# Mutating a minibinder against bacterial acylphosphatase

Target, bacterial acylphosphatase: MTILFSGTVQGVGFRWTAESLARRFPVTGYVRNLEDGRVEVVAEGDEPVLVEFLSAIRHSGMKNYIRGVETCWSEAQSCFKGFRISYEKK

Starting binder: SLEEEFIEAIKSMNPEKFEKAFKKAREEDEKELVRILRRLKEEAKEGKLGEFGNWLYDKLEENDFEKLSKKEFLEILEDAYFHLKHLAANR

Predicted complex (target, then binder):
Amino acid sequence: MTILFSGTVQGVGFRWTAESLARRFPVTGYVRNLEDGRVEVVAEGDEPVLVEFLSAIRHSGMKNYIRGVETCWSEAQSCFKGFRISYEKK
Amino acid sequence: SLEEEFIEAIKSMNPEKFEKAFKKAREEDEKELVRILRRLKEEAKEGKLGEFGNWLYDKLEENDFEKLSKKEFLEILEDAYFHLKHLAANR
């Protein structure tokens, strides 16, 4: 699952919050800032767990910074060992 | 020095001092940012930064930080700021 968060989502602790919340769920993937000002979350896990993870982010301390959420479901590639903040550009 | 400002902020668990140092870091070049993070990594490895140091060391080990751009260095410091705020709120 790829999630794109838009709004005032950079510079407010979004990446830290997402990584911290991910520890509560059996999910893998990453969170990173995009050049266009959005935050990208790529997460792999069971679909119900991923839905709960997304809900946790949306109802977190970040809720008032989020103006839009776009989701794209995809097949798991099993290429992540944990959930982490990514500082590398794609 | 700016690196000592970061160290003092961390050791005193003072996010406001960290934020002030971070604003100064925005004006530095990549060589200076690498030097600051290398010093912070060294202090963390020696156990001088406490619980914050464990978090920071992992972030710097996960990333080959000497290959990162200035923007990416500043993003590490930004995330470090929010982690320090978390730790300070829980003390």

All structures and effects described here come from computation, not from experiment.

## 1. E72→G

Binder E72, in helix 5, rests against target Y87. True or false: E72→G strengthens binding.

Prediction: True, binding improves greatly. Glycine only grazes target Y87 and E88, but the preceding binder loop gains contacts: K67 forms a backbone hydrogen bond with target K90, and L68 meets target Y87 and K89. Removing the side chain probably lets the target's tail settle closer. This candidate becomes the working design.

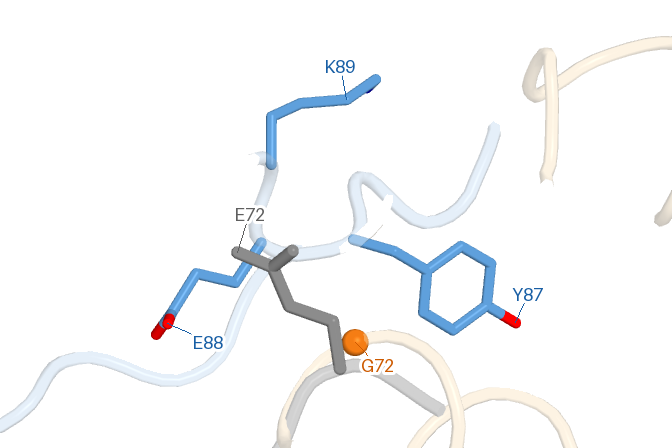
E72→G beside target Y87, E88 and K89, with the old side chain gray, the new one orange and target residues blue. In every panel, a dashed line is a polar contact in that particular model; the description keeps to bonds found in a majority of the models.

## 2. D79→H

Binder D79, in helix 5, forms a salt bridge with target R15, hydrogen-bonds to Y87 and touches I85. Would D79→H disrupt binding?

Prediction: Yes, severely. Histidine hydrogen-bonds to target R15 and Y87, but the salt bridge disappears, as does the one from binder E78 to R15. A negative charge here seems important for holding the arginine. D79 stays.

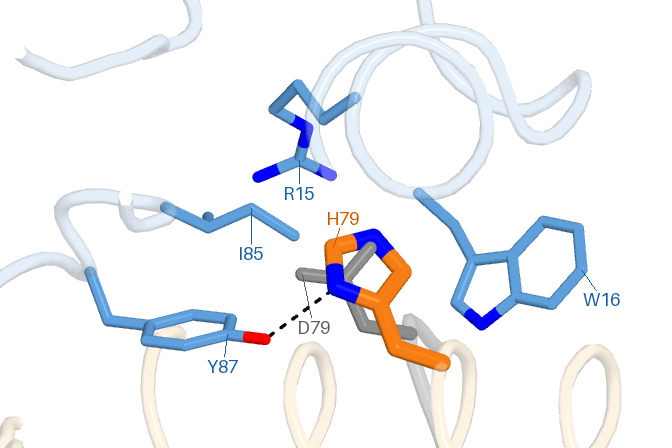
D79→H among target R15, W16, I85 and Y87.

## 3. D29→S

Binder D29 sits in a loop with no lasting target contact. What does D29→S do to affinity?

Prediction: It raises affinity. Serine makes no lasting contact either, so the interface does not explain the gain. The mutation joins the working design.

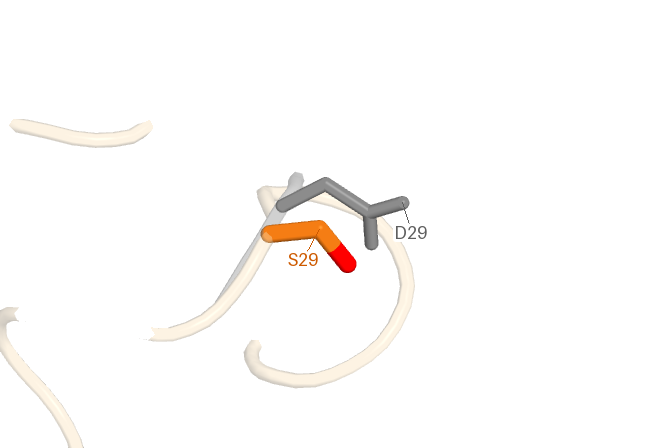
D29→S, with no target residue near enough to draw.

## 4. G72→F

Binder G72 only brushes target Y87 and E88. Does the G72→F candidate lose or gain affinity relative to the working design?

Prediction: It loses a great deal. Phenylalanine lies against both residues, but binder K67 and S69 lose their backbone hydrogen bonds to target K90 and E88. The ring likely pushes the tail away. Glycine stays.

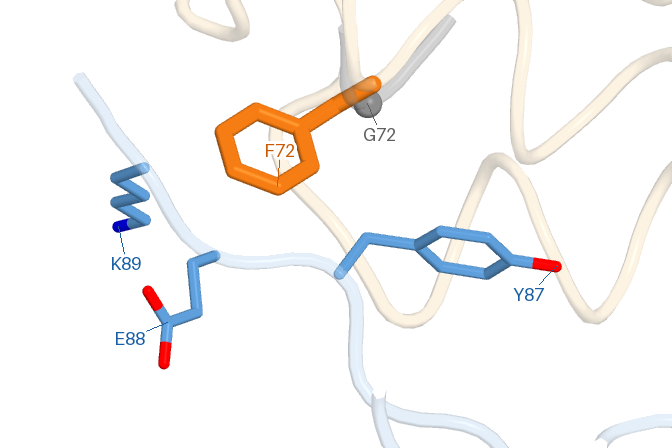
G72→F beside target Y87, E88 and K89.

## 5. F82→L

Binder F82, in helix 5, covers target G11, V12, G13 and W16. True or false: F82→L strengthens binding.

Prediction: False; binding gets much weaker. Leucine reaches only target G13 and W16, and binder E75 trades its salt bridge with target R15 for a hydrogen bond to N33. A broad, flat ring probably fits this glycine-rich loop better. F82 is retained.

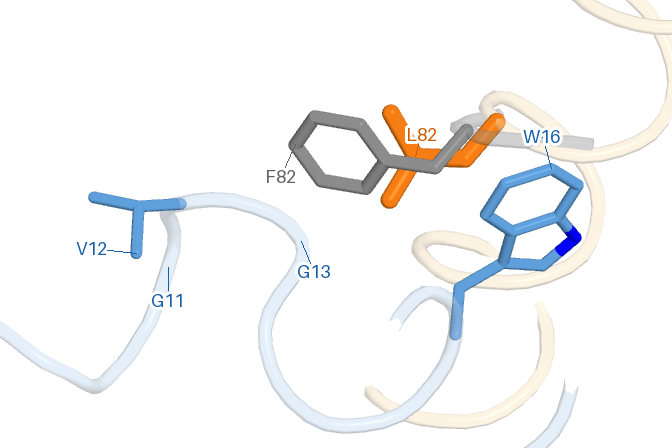
F82→L with target G11, V12, G13 and W16.

## 6. E30→K

Binder E30, in helix 3, forms a salt bridge with target K90. Would E30→K disrupt binding?

Prediction: Yes, binding weakens. Lysine finds no stable partner, plausibly because two positive charges replace an attractive pair. A new hydrogen bond from binder E78 to the backbone of target G11 does not appear to compensate. E30 stays.

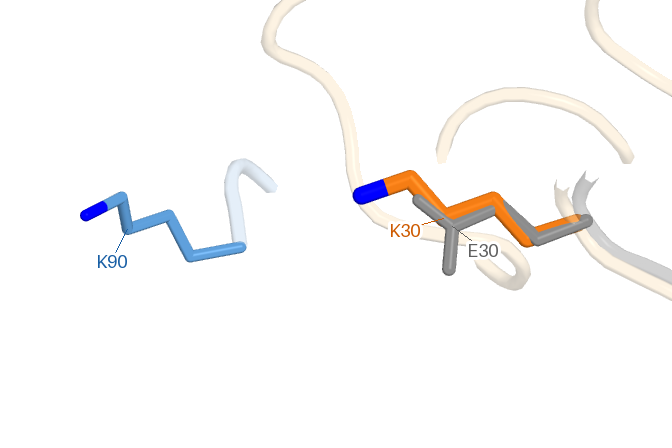
E30→K near target K90.

## 7. L68→F

Binder loop residue L68 leans on target Y87 and K89. What does L68→F do to affinity?

Prediction: It leaves affinity about the same. Phenylalanine keeps both partners, and binder E62 gains contact with target R84. Either hydrophobic side chain seems adequate, and the working design keeps leucine.

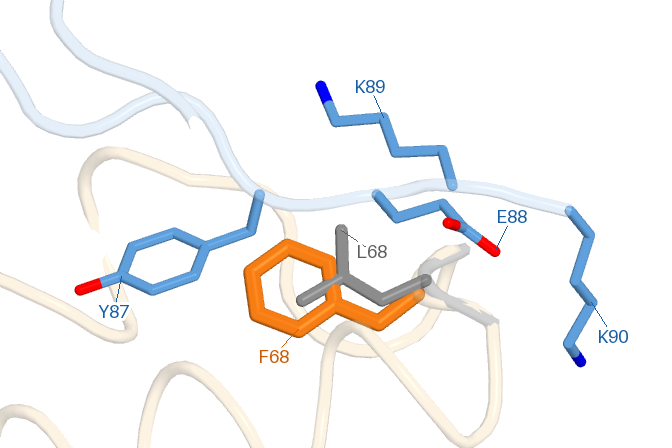
L68→F alongside target Y87, E88, K89 and K90.

## 8. G72→D

Binder G72 makes only glancing contact with target Y87 and E88. Does the G72→D candidate lose or gain affinity?

Prediction: It loses affinity sharply. Aspartate touches target Y87, but the binder loop loses contacts with target Y87 and K89 and a backbone hydrogen bond to E88. Glutamate, phenylalanine and aspartate all trail glycine, suggesting a shortage of room. G72 remains.

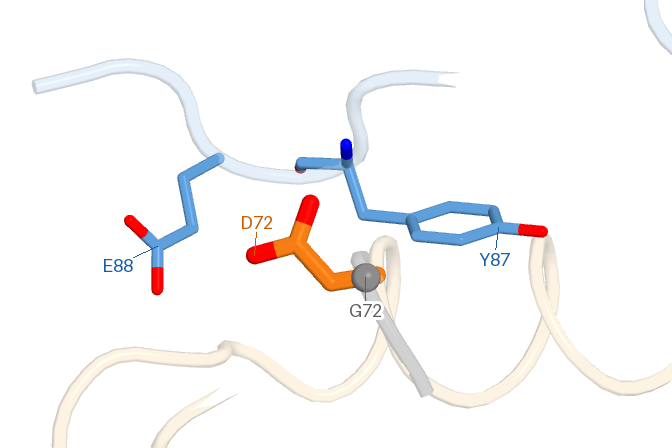
G72→D next to target Y87 and E88.

## 9. H83→W

Binder H83, in helix 5, touches target W16 and hydrogen-bonds to it. True or false: H83→W strengthens binding.

Prediction: False; binding gets far weaker. Tryptophan still touches target W16 but lacks the hydrogen bond, and binder D79 loses contact with target I85. The site seems to suit a smaller, polar ring. Histidine is kept.

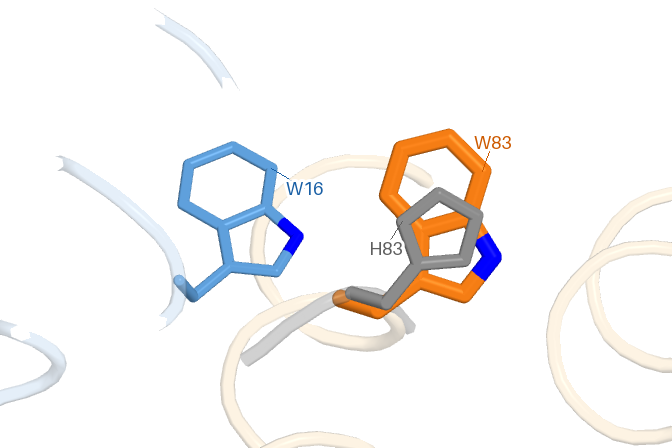
H83→W beside target W16.

## 10. N63→M

Binder loop residue N63 lies against target Y87. Would N63→M disrupt binding?

Prediction: No, it enhances binding. Methionine also meets Y87, and its flexible, nonpolar chain may suit the ring better. Binder D58 gains a salt bridge with target R84, and binder S69 reaches target K90. Meanwhile, binder L68 leaves target K89, and binder E75 comes near the like-charged target E88. The mutation is carried forward.

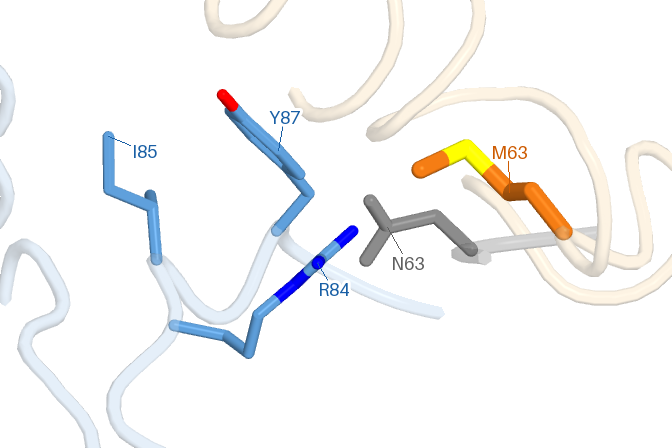
N63→M with target R84, I85 and Y87.

## 11. K67→T

Binder loop residue K67 shares a backbone hydrogen bond with target K90. What does K67→T do to affinity?

Prediction: It leaves affinity essentially alone. Threonine keeps the bond, which uses only main-chain atoms, so the side chain probably matters little. Lysine stays.

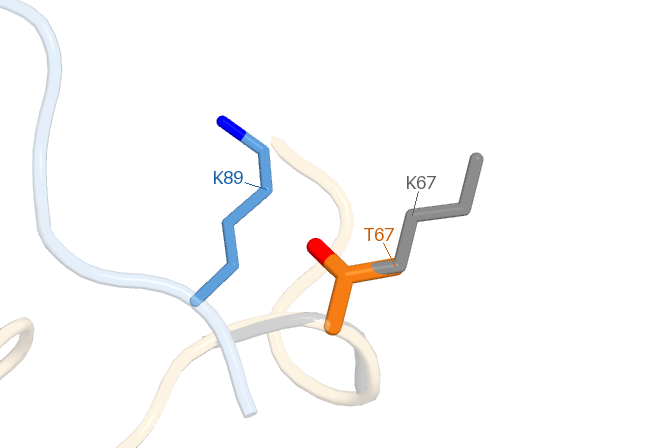
K67→T near target K89.

## 12. K71→H

Binder K71, in helix 5, touches target E88 and forms a salt bridge with it. Does the K71→H candidate lose or gain affinity?

Prediction: Neither gain nor loss. Histidine keeps the contact without the bridge. Binder E75 also ceases to crowd the charge of target E88, which may offset that loss. K71 is retained.

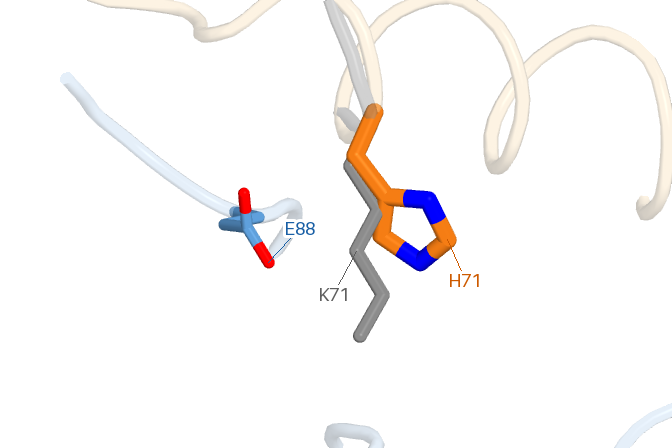
K71→H beside target E88.

## 13. D58→N

Binder D58, in helix 4, holds target R84 through a salt bridge and a backbone hydrogen bond. True or false: D58→N strengthens binding.

Prediction: False; binding is essentially unchanged. Asparagine only skims R84, suggesting that those bonds add little overall. The working design keeps D58.

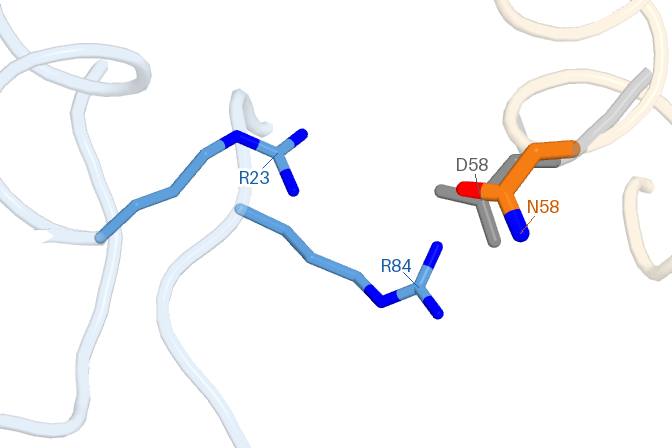
D58→N with target R23 and R84.

## 14. D58→R

Binder D58 pairs its negative charge with target R84. Would D58→R disrupt binding?

Prediction: No, binding looks undisturbed. Arginine has no persistent target contact, while binder K59 gains one with target Y87. Tolerance of a reversed charge suggests that the pairing is dispensable. The mutation is not adopted.

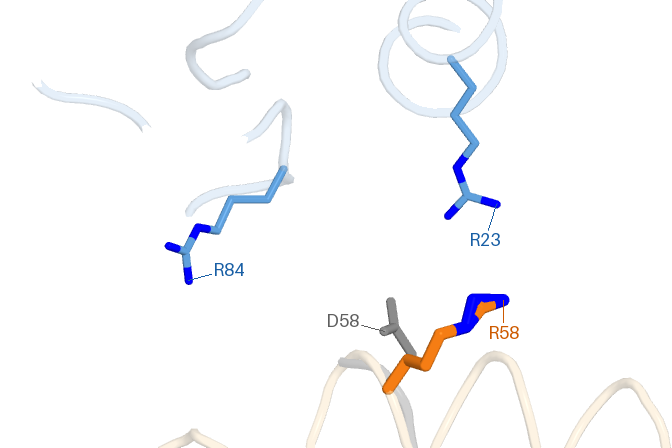
D58→R with target R23 and R84.

## 15. E75→K

Binder E75, in helix 5, forms a salt bridge with target R15, touches Y87 and hydrogen-bonds to the backbone of E88. What does E75→K do to affinity?

Prediction: It reduces affinity greatly. No reliable bound arrangement emerges, so the new contacts are unknown. Repulsion between lysine and target R15 is a plausible cause. E75 stays.

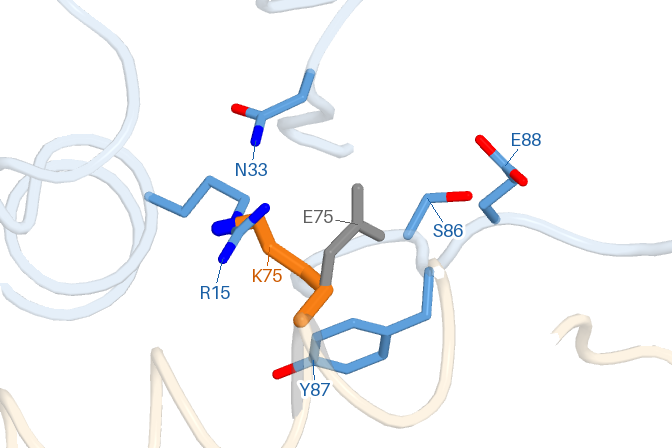
E75→K laid onto the working design's pose, with target R15, N33, S86, Y87 and E88.

## 16. D58→E

Binder D58 reaches target R84 with a short acidic side chain. Does the D58→E candidate lose or gain affinity?

Prediction: Neither. Glutamate gives up target R84 and only grazes target R23. Like the other mutations here, this suggests that position 58 contributes little. Aspartate remains.

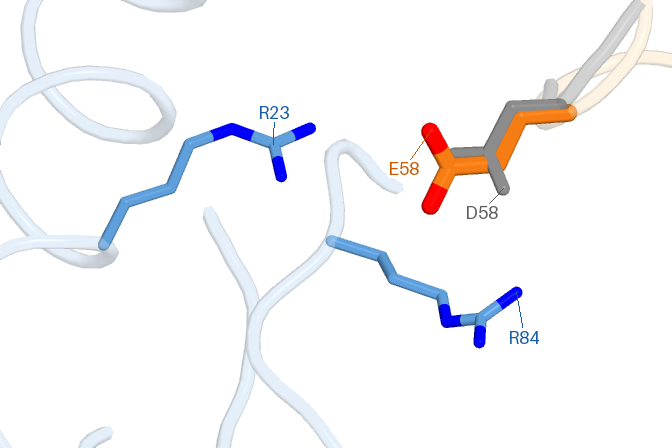
D58→E with target R23 and R84.

## The final design

The best design carries D29→S + N63→M + E72→G. It is predicted to bind far better than the starting binder, and its interface is modelled with confidence.

Final binder: SLEEEFIEAIKSMNPEKFEKAFKKAREESEKELVRILRRLKEEAKEGKLGEFGNWLYDKLEEMDFEKLSKKGFLEILEDAYFHLKHLAANR

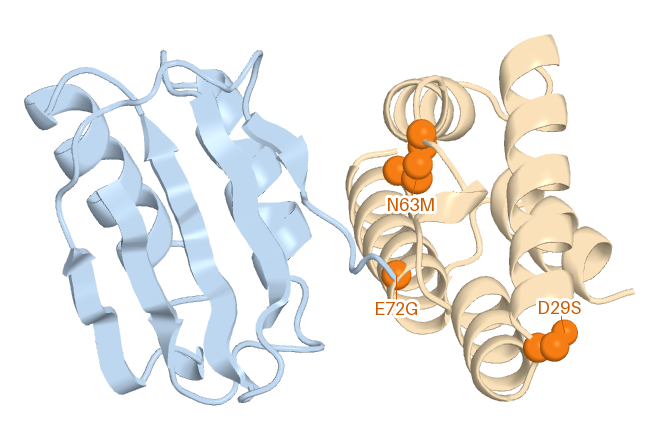
The final complex, with the target pale blue, the binder pale orange and the mutated side chains as orange spheres.

## What this target wants

The predictions favor an interface built on binder helix 5. Acidic side chains at binder positions 75 and 79 pair with target R15, phenylalanine at 82 covers target G11 to G13 and W16, and histidine at 83 hydrogen-bonds to W16.

They also favor leaving room for the target's tail, Y87 to K90. Glycine at binder position 72 appears to let that tail pair with the backbone of binder residues 67 and 69. Binder M63 and a hydrophobic residue at 68 rest on target Y87, while binder E30 attracts target K90. Serine at binder position 29 is preferred to aspartate for no visible reason, and positions 58, 67 and 71 tolerate the mutations tried.

In the binder, the predictions argue against adding a side chain at 72, placing a positive charge at 30 or 75, removing the acid at 79, swapping the ring at 82 for leucine, or enlarging the ring at 83.